# Substitutions in a nanobody modelled against a YCII-related domain

The starting design was a 126-residue nanobody (VHH) directed at a bacterial YCII-related domain-containing protein.

Target sequence: MLYVLHAYDFTDEQALDRRLAARPHHFEGARQLKANGHFVMGGALLSPEGTMIGSMMVVDFEHEQALRQWLDAEPYVTGQVWEKIDIKPFRQADI

Starting nanobody: QVQLVESGGGSVQAGGSLRLSCAASGNLAFVYILGWFRQAPGKEREGVAALDQVLGKTYYADSVKGRFTVSLDNAKNTVYLQMNSLKPEDTALYYCAASKRIIIGRLPRADEVDYWGQGTQVTVSA

Folding the sequences together gives this model.
């Protein structure tokens, strides 16, 4: 099952510093997801001024419980980069 | 659809205890937050306690820290609020709340709740 995730960062003065500190671990985690067939796409959400304000990811997990187990260890969750996360089941258009 | 049914409200003297229960049923997929709000007469609903099911963390309003405890029985899909050392200012209608959003590091706001119970009255007399 595909899931689309929209995550929004904390907005305190240190939020960007936490994101930059966690980013190498987040990228390593994403590479491991991709190698295991769980990562479809993702990237940073930007403000109109070009600053990072969040993330979008499309991931593939067998069920929602597997997605929860991944999130429990996600460096942007454990490092308090993401404050609010919206997750939806997702169907890719056949085009 | 998620249904939330509260029970355990009632009247108690100051210093007493009550335990609220909320039975959750329906499609509980993507319910990440279970918790409690309250509303005193003439006041807005305020968050009281919540349990985050992703990290397993609990959060409390400052006014109830150390007195209230939120917990979950996964086998029964029932969330509890143990309320100890009750004060007259705890008098309110208590609502069970569920959110399909993940909120890190804080209580959800009322506009972040997706499902509400009907409420159970708690009255604390001096």

All structures and effects described here come from a computational model of the interface, and none was measured. Numbering is sequential along each chain, not by an antibody scheme.

CDR1 and CDR2 lay mainly against the target's helices. Binder F30 touched target Y3, E64 and P89, binder V31 and Y32 engaged target R68, and binder V54 and L55 met target L71, D72 and V77. CDR3 ran along a target strand, with backbone hydrogen bonds from binder I102 and I104 to target I85 and E83. Binder R106 and E112 formed salt bridges with target E83 and K84, while binder R101 and R109 sat near the like charge of K84.

Each variant was compared with the parent sequence, the best design at that point.

## 1. Y32T+I103S

In the presence of Y32T+I103S, predicted binding was greatly diminished. Binder Y32 had hydrogen-bonded to target E64 and rested on R68, while binder I103 had lain against target K84. The variant could not be placed reliably. Both smaller side chains presumably offered less contact, but their effects could not be separated.

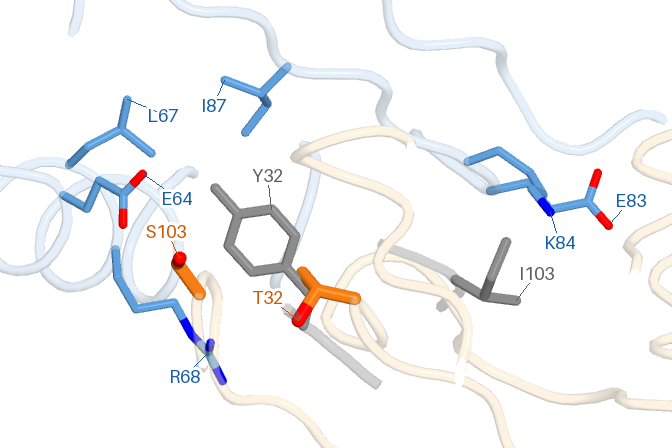
Y32T+I103S near target E64, R68 and K84, with old side chains in gray, new ones in orange and target residues in blue. In every panel, a dashed line is a polar contact in that particular model; the discussion ignores those that don't recur across predictions.

## 2. R106G+R109I

The R106G+R109I variant's predicted affinity was maintained. These CDR3 substitutions removed a salt bridge to target E83 and a positive charge near target K84, and neither new residue made lasting contact. Binder R101 gained contacts with target K84 and D86, while binder I103 left K84. Reduced repulsion may have offset the lost bridge, and the parent was retained.

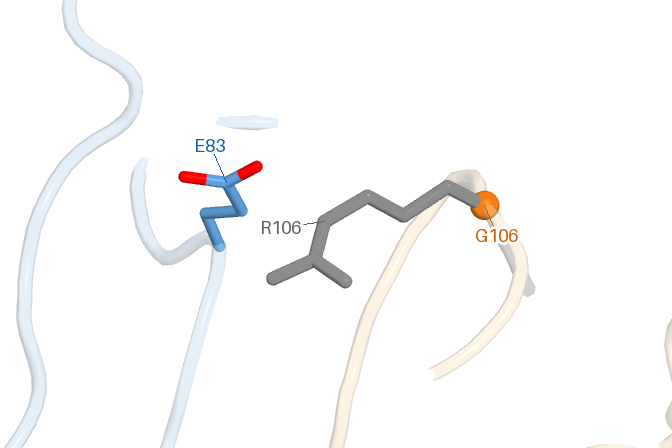
The R106G site beside target E83.

## 3. V31W

By the model's reckoning, V31W gave a much weaker binder than the parent sequence. Binder V31, in CDR1, had hydrogen-bonded to target R68 through its backbone. No dependable binding mode emerged with tryptophan, whose large rings may not have fitted beside the helix.

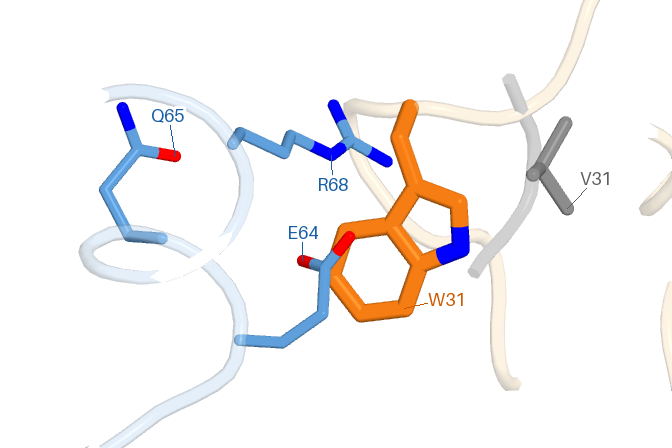
V31W laid onto the parent's pose, with target E64, Q65 and R68.

## 4. S99V

In the S99V variant, the modelled interaction was strengthened. Neither serine nor valine at this CDR3 position made persistent target contact, so the effect was probably indirect, perhaps through loop shape. Binder F30 gained target I87 and binder R101 formed a salt bridge with target D86, while binder I103 and E112 lost their hold on target K84. S99V was carried forward.

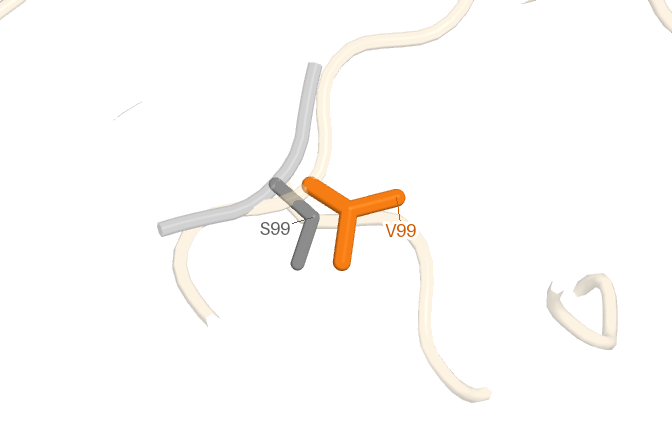
The S99V site, with no target residue close enough to be drawn.

## 5. F30N

Carrying F30N, the nanobody was predicted to bind far worse than its parent. The CDR1 phenylalanine had nestled against target Y3, E64, I87 and P89, with a backbone hydrogen bond to E64. Asparagine only grazed the last three, and the bridge from binder R101 to target D86 disappeared. A small polar group seemed a poor match for this largely hydrophobic patch.

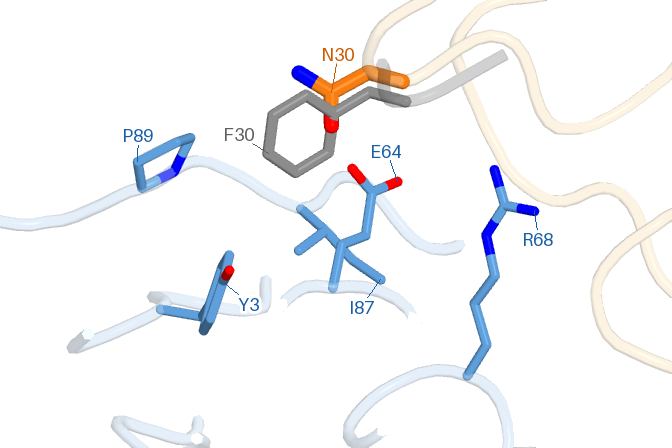
F30N among target Y3, E64, I87 and P89.

## 6. R106Y

With R106Y, the nanobody was expected to bind much more loosely. Tyrosine could not reproduce the arginine's salt bridge with target E83, and the model found no convincing placement. Variant 2 had tolerated losing that bridge, so the ring's bulk may also have mattered.

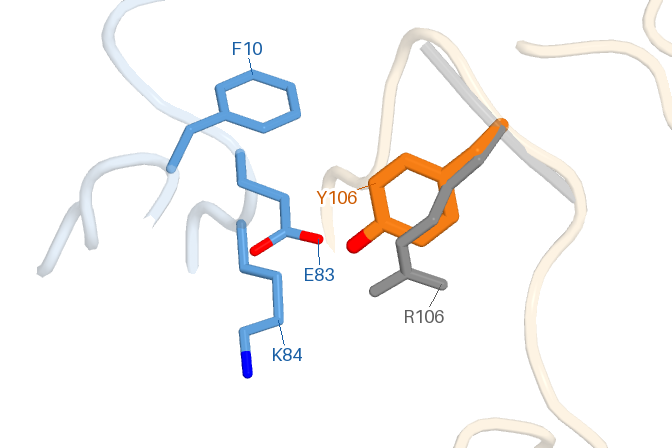
R106Y laid onto the parent's pose, with target F10, E83 and K84.

## 7. R106G

In the presence of R106G alone, predicted binding was diminished. Glycine gave up the bridge to target E83, and a restored bridge from binder E112 to target K84 evidently did not compensate. This suggested that R109I had offset a cost in variant 2, although that variant also lacked S99V.

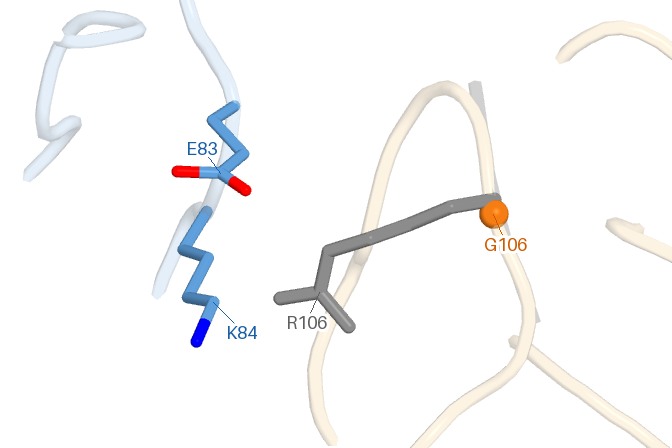
R106G beside target E83 and K84.

## 8. R101T

The R101T variant's computed affinity increased. The CDR3 arginine had formed a salt bridge with target D86 but had also placed a positive charge near target K84. Neutral threonine lay against K84 instead, and binder E112 regained its bridge to that lysine. Relieving the charge crowding appeared to be worth more than the D86 pairing. R101T joined S99V in the parent sequence.

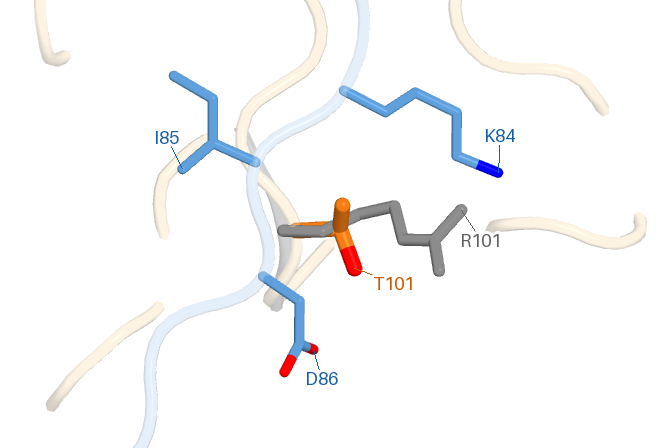
R101T beside target K84, I85 and D86.

## 9. E112Y

By the model's reckoning, E112Y made a far weaker binder than the parent sequence. The CDR3 glutamate's salt bridge with target K84 gave way to a glancing tyrosine contact. Binder I103 settled against K84, and binder R106 and R109 were no longer near it, but this brought no rescue. The acidic partner for K84 thus seemed valuable in this parent.

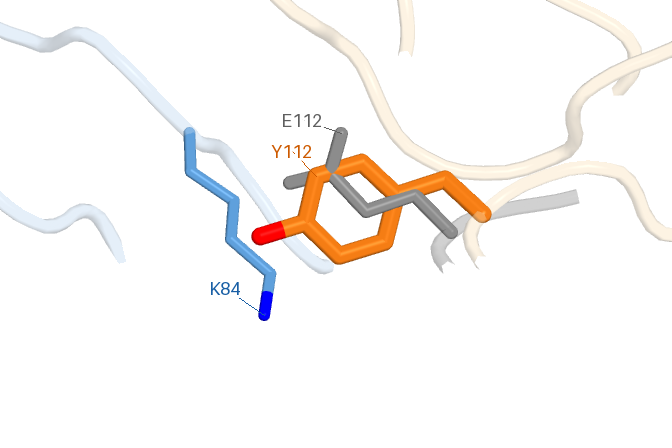
E112Y beside target K84.

## 10. T101R+I103L

In the T101R+I103L variant, the predicted interaction was weakened. Binder R101 touched target K84 and recovered its bridge to D86, and binder L103 rested on K84, which isoleucine had only brushed. However, the bridge from binder E112 to K84 was lost. This mirrored variant 8, although a contribution from I103L could not be excluded.

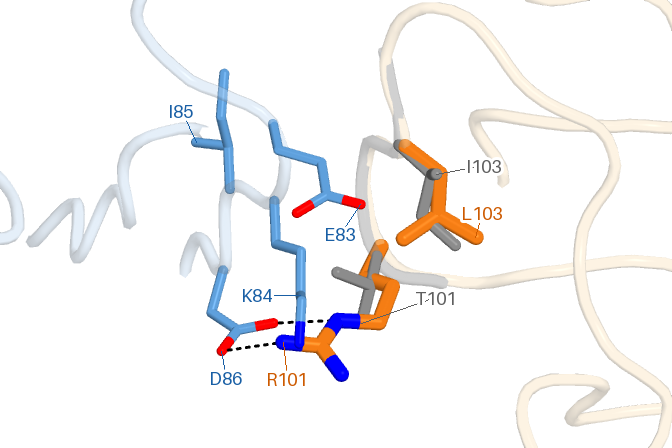
T101R+I103L along target E83, K84, I85 and D86.

## 11. V54Y

Carrying V54Y, the nanobody bound worse than its parent in the model. Valine in CDR2 had contacted target L71, whereas tyrosine lay against target R68. Binder F30 and V31 lost their backbone hydrogen bonds to target E64 and R68, and binder L55 left target V77. The larger ring may have unsettled both loops on the helices.

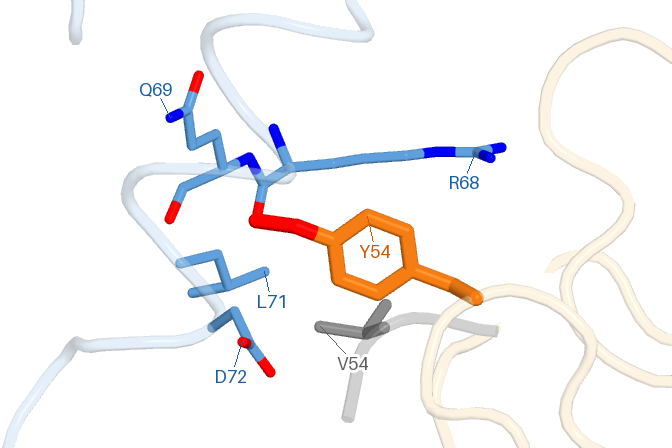
V54Y near target R68, L71 and D72.

## 12. L55D+I104L

With L55D+I104L, the nanobody was predicted to bind more loosely. Binder L55 had lain against target D72 and V77, but aspartate held no contact, plausibly because D72 repelled it. In CDR3, L104 kept its packing and backbone bond with target E83 while exchanging target F10 for V77. Neither substitution was tested alone.

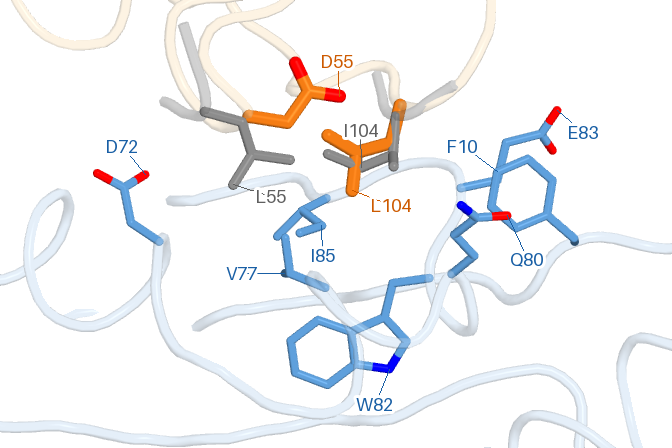
L55D+I104L near target F10, D72, V77 and E83.

## 13. T101L

In the presence of T101L, predicted binding appeared unaffected. Leucine rested on target D86, whereas threonine had touched K84, and binder R109 was no longer close to that lysine. Two dissimilar neutral residues therefore served about equally, suggesting that losing the positive charge had mattered more than side-chain shape. The parent kept T101.

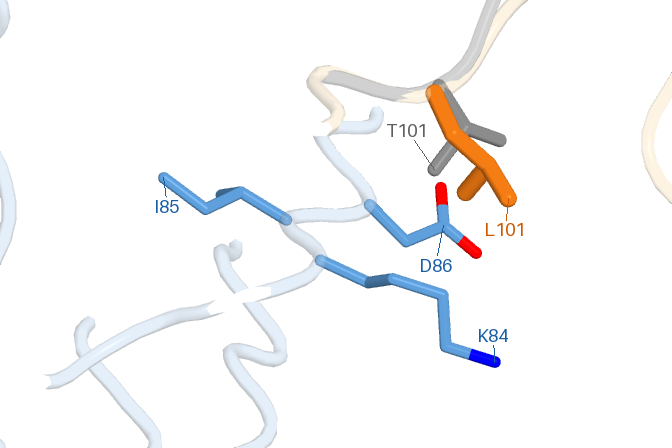
T101L beside target K84, I85 and D86.

## 14. I102R+R106P

The I102R+R106P variant's predicted affinity decreased sharply. Binder I102 had met target I85 through both backbone and side chain, and binder R106 had paired with target E83. The variant yielded no trustworthy complex. Arginine may have suited the hydrophobic site poorly, and proline, besides removing the bridge, may have distorted CDR3.

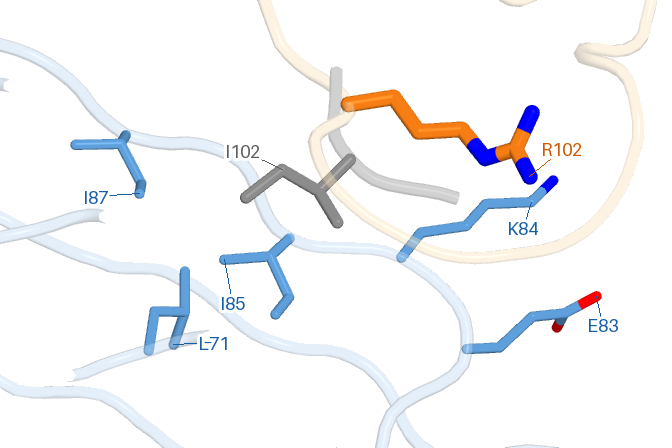
The I102R site with target L71, I85 and I87.

## 15. D52N+I104M

By the model's reckoning, D52N+I104M produced a stronger binder than the parent sequence. CDR2 position 52 made no lasting target contact before or after, and M104 retained isoleucine's contacts with target F10 and E83. Binder L55 gained a backbone hydrogen bond to target D72 and a contact with T78, while binder V54 left target L71. A reseated CDR2 may explain the gain, but neither substitution could be credited alone. Both were carried forward.

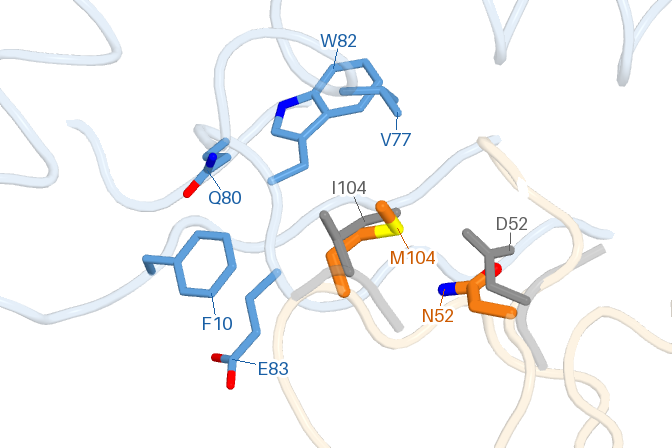
D52N+I104M, with target F10, V77, W82 and E83.

## 16. F30W

In the F30W variant, the computed interaction was weakened. Tryptophan still covered target Y3, E64, I87 and P89, but the backbone hydrogen bond to E64 was absent. The patch apparently accepted a larger aromatic group at some cost to the backbone's position.

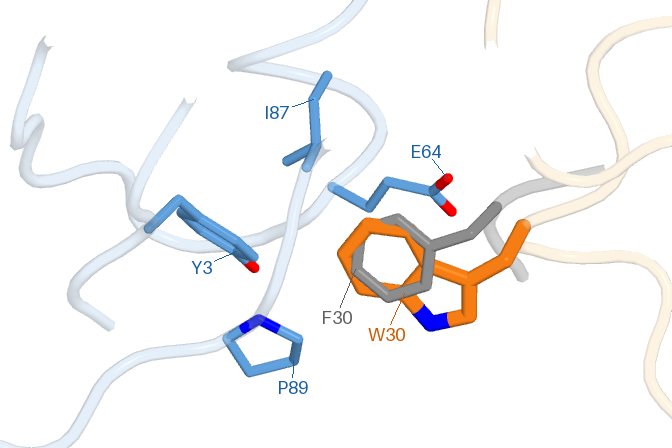
F30W among target Y3, E64, I87 and P89.

## 17. Y32D

Carrying Y32D, the nanobody was expected to bind far worse than its parent. Aspartate formed a salt bridge with target R68, but it gave up the ring's packing and put a negative charge near target E64, tyrosine's former hydrogen-bond partner. Binder L55 also lost its bond to target D72 and its contact with T78. Repulsion and lost packing probably outweighed the new bridge.

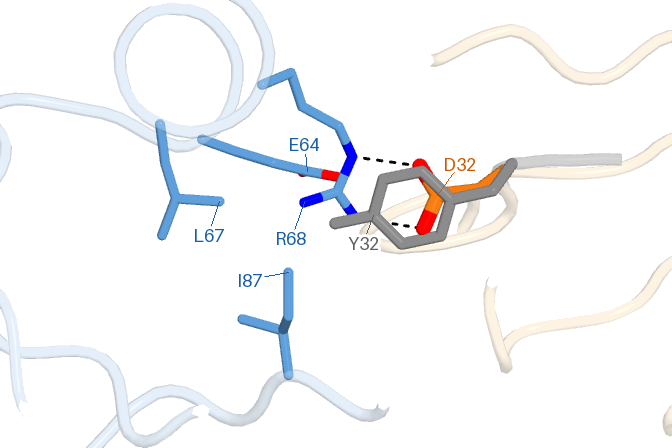
Y32D near target E64 and R68.

## 18. F30I

With F30I, the nanobody bound much more loosely in the model. Isoleucine merely skimmed target E64 and R68, abandoning Y3, I87 and P89. Binder A29, V54 and M104 gained contacts with target R68, L71 and W82, respectively, while binder L55 lost its D72 bond and T78 contact. Hydrophobicity alone thus seemed insufficient at position 30.

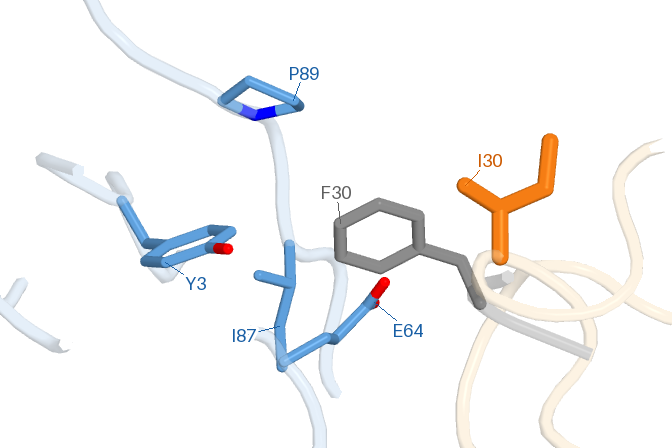
F30I with target Y3, E64, I87 and P89.

## 19. I102M

In the presence of I102M, predicted binding was diminished. Methionine preserved both the backbone bond and the packing with target I85, so local contacts did not explain the result. Elsewhere, binder Y32 gained target I87 and binder V54 gained R68 and D72, while binder L55 lost D72 and T78. The longer side chain may have shifted how the loops sat.

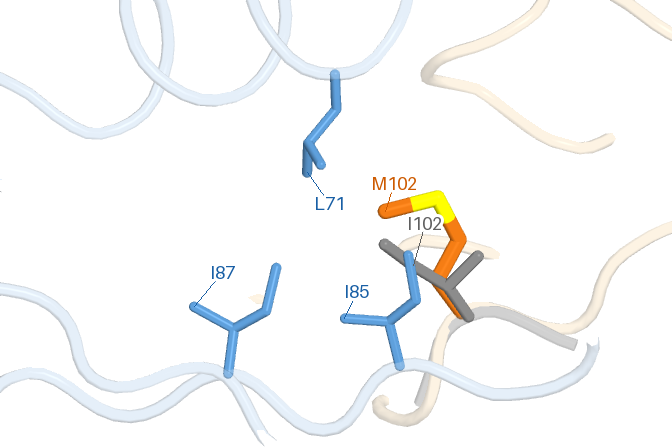
I102M near target L71, I85 and I87.

## The resulting design and what the target favors

The best design was variant 15, carrying D52N+S99V+R101T+I104M. Its interface was modelled with confidence, and it was predicted to bind far better than the starting design.

Final nanobody: QVQLVESGGGSVQAGGSLRLSCAASGNLAFVYILGWFRQAPGKEREGVAALNQVLGKTYYADSVKGRFTVSLDNAKNTVYLQMNSLKPEDTALYYCAAVKTIIMGRLPRADEVDYWGQGTQVTVSA

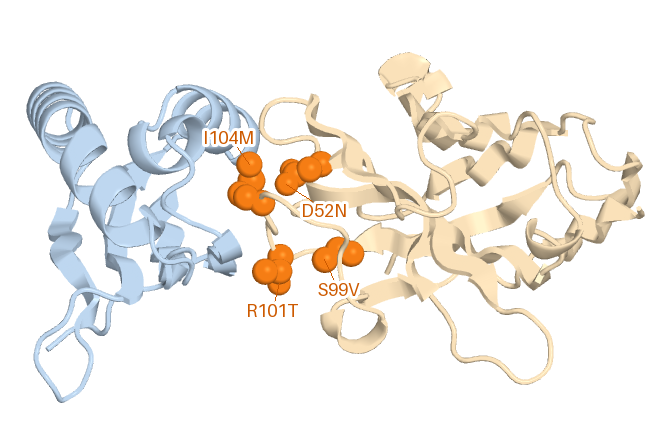
The whole final complex, with the target in pale blue, the binder in pale orange and side chains that differ from the start as orange spheres.

In CDR1, the predictions favored phenylalanine at binder position 30, against target Y3, I87 and P89, and tyrosine at 32, engaging target E64 and R68. In CDR2, they favored a design with leucine at 55 against target D72, V77 and T78.

In CDR3, they favored backbone pairing with target I85 and E83, with isoleucine at binder position 102 and a hydrophobic residue at 104 reaching target F10. Along that strand, the preferred charges were arginine at binder 106 for target E83, glutamate at 112 for target K84, and a neutral residue at 101. Valine at 99 helped without lasting contact of its own.

The predictions argued against bulky aromatics at binder positions 31, 54, 106 and 112, non-aromatic residues at 30, and an acidic residue at 32. They also disfavored new salt bridges that brought a like charge close to target E64 or K84.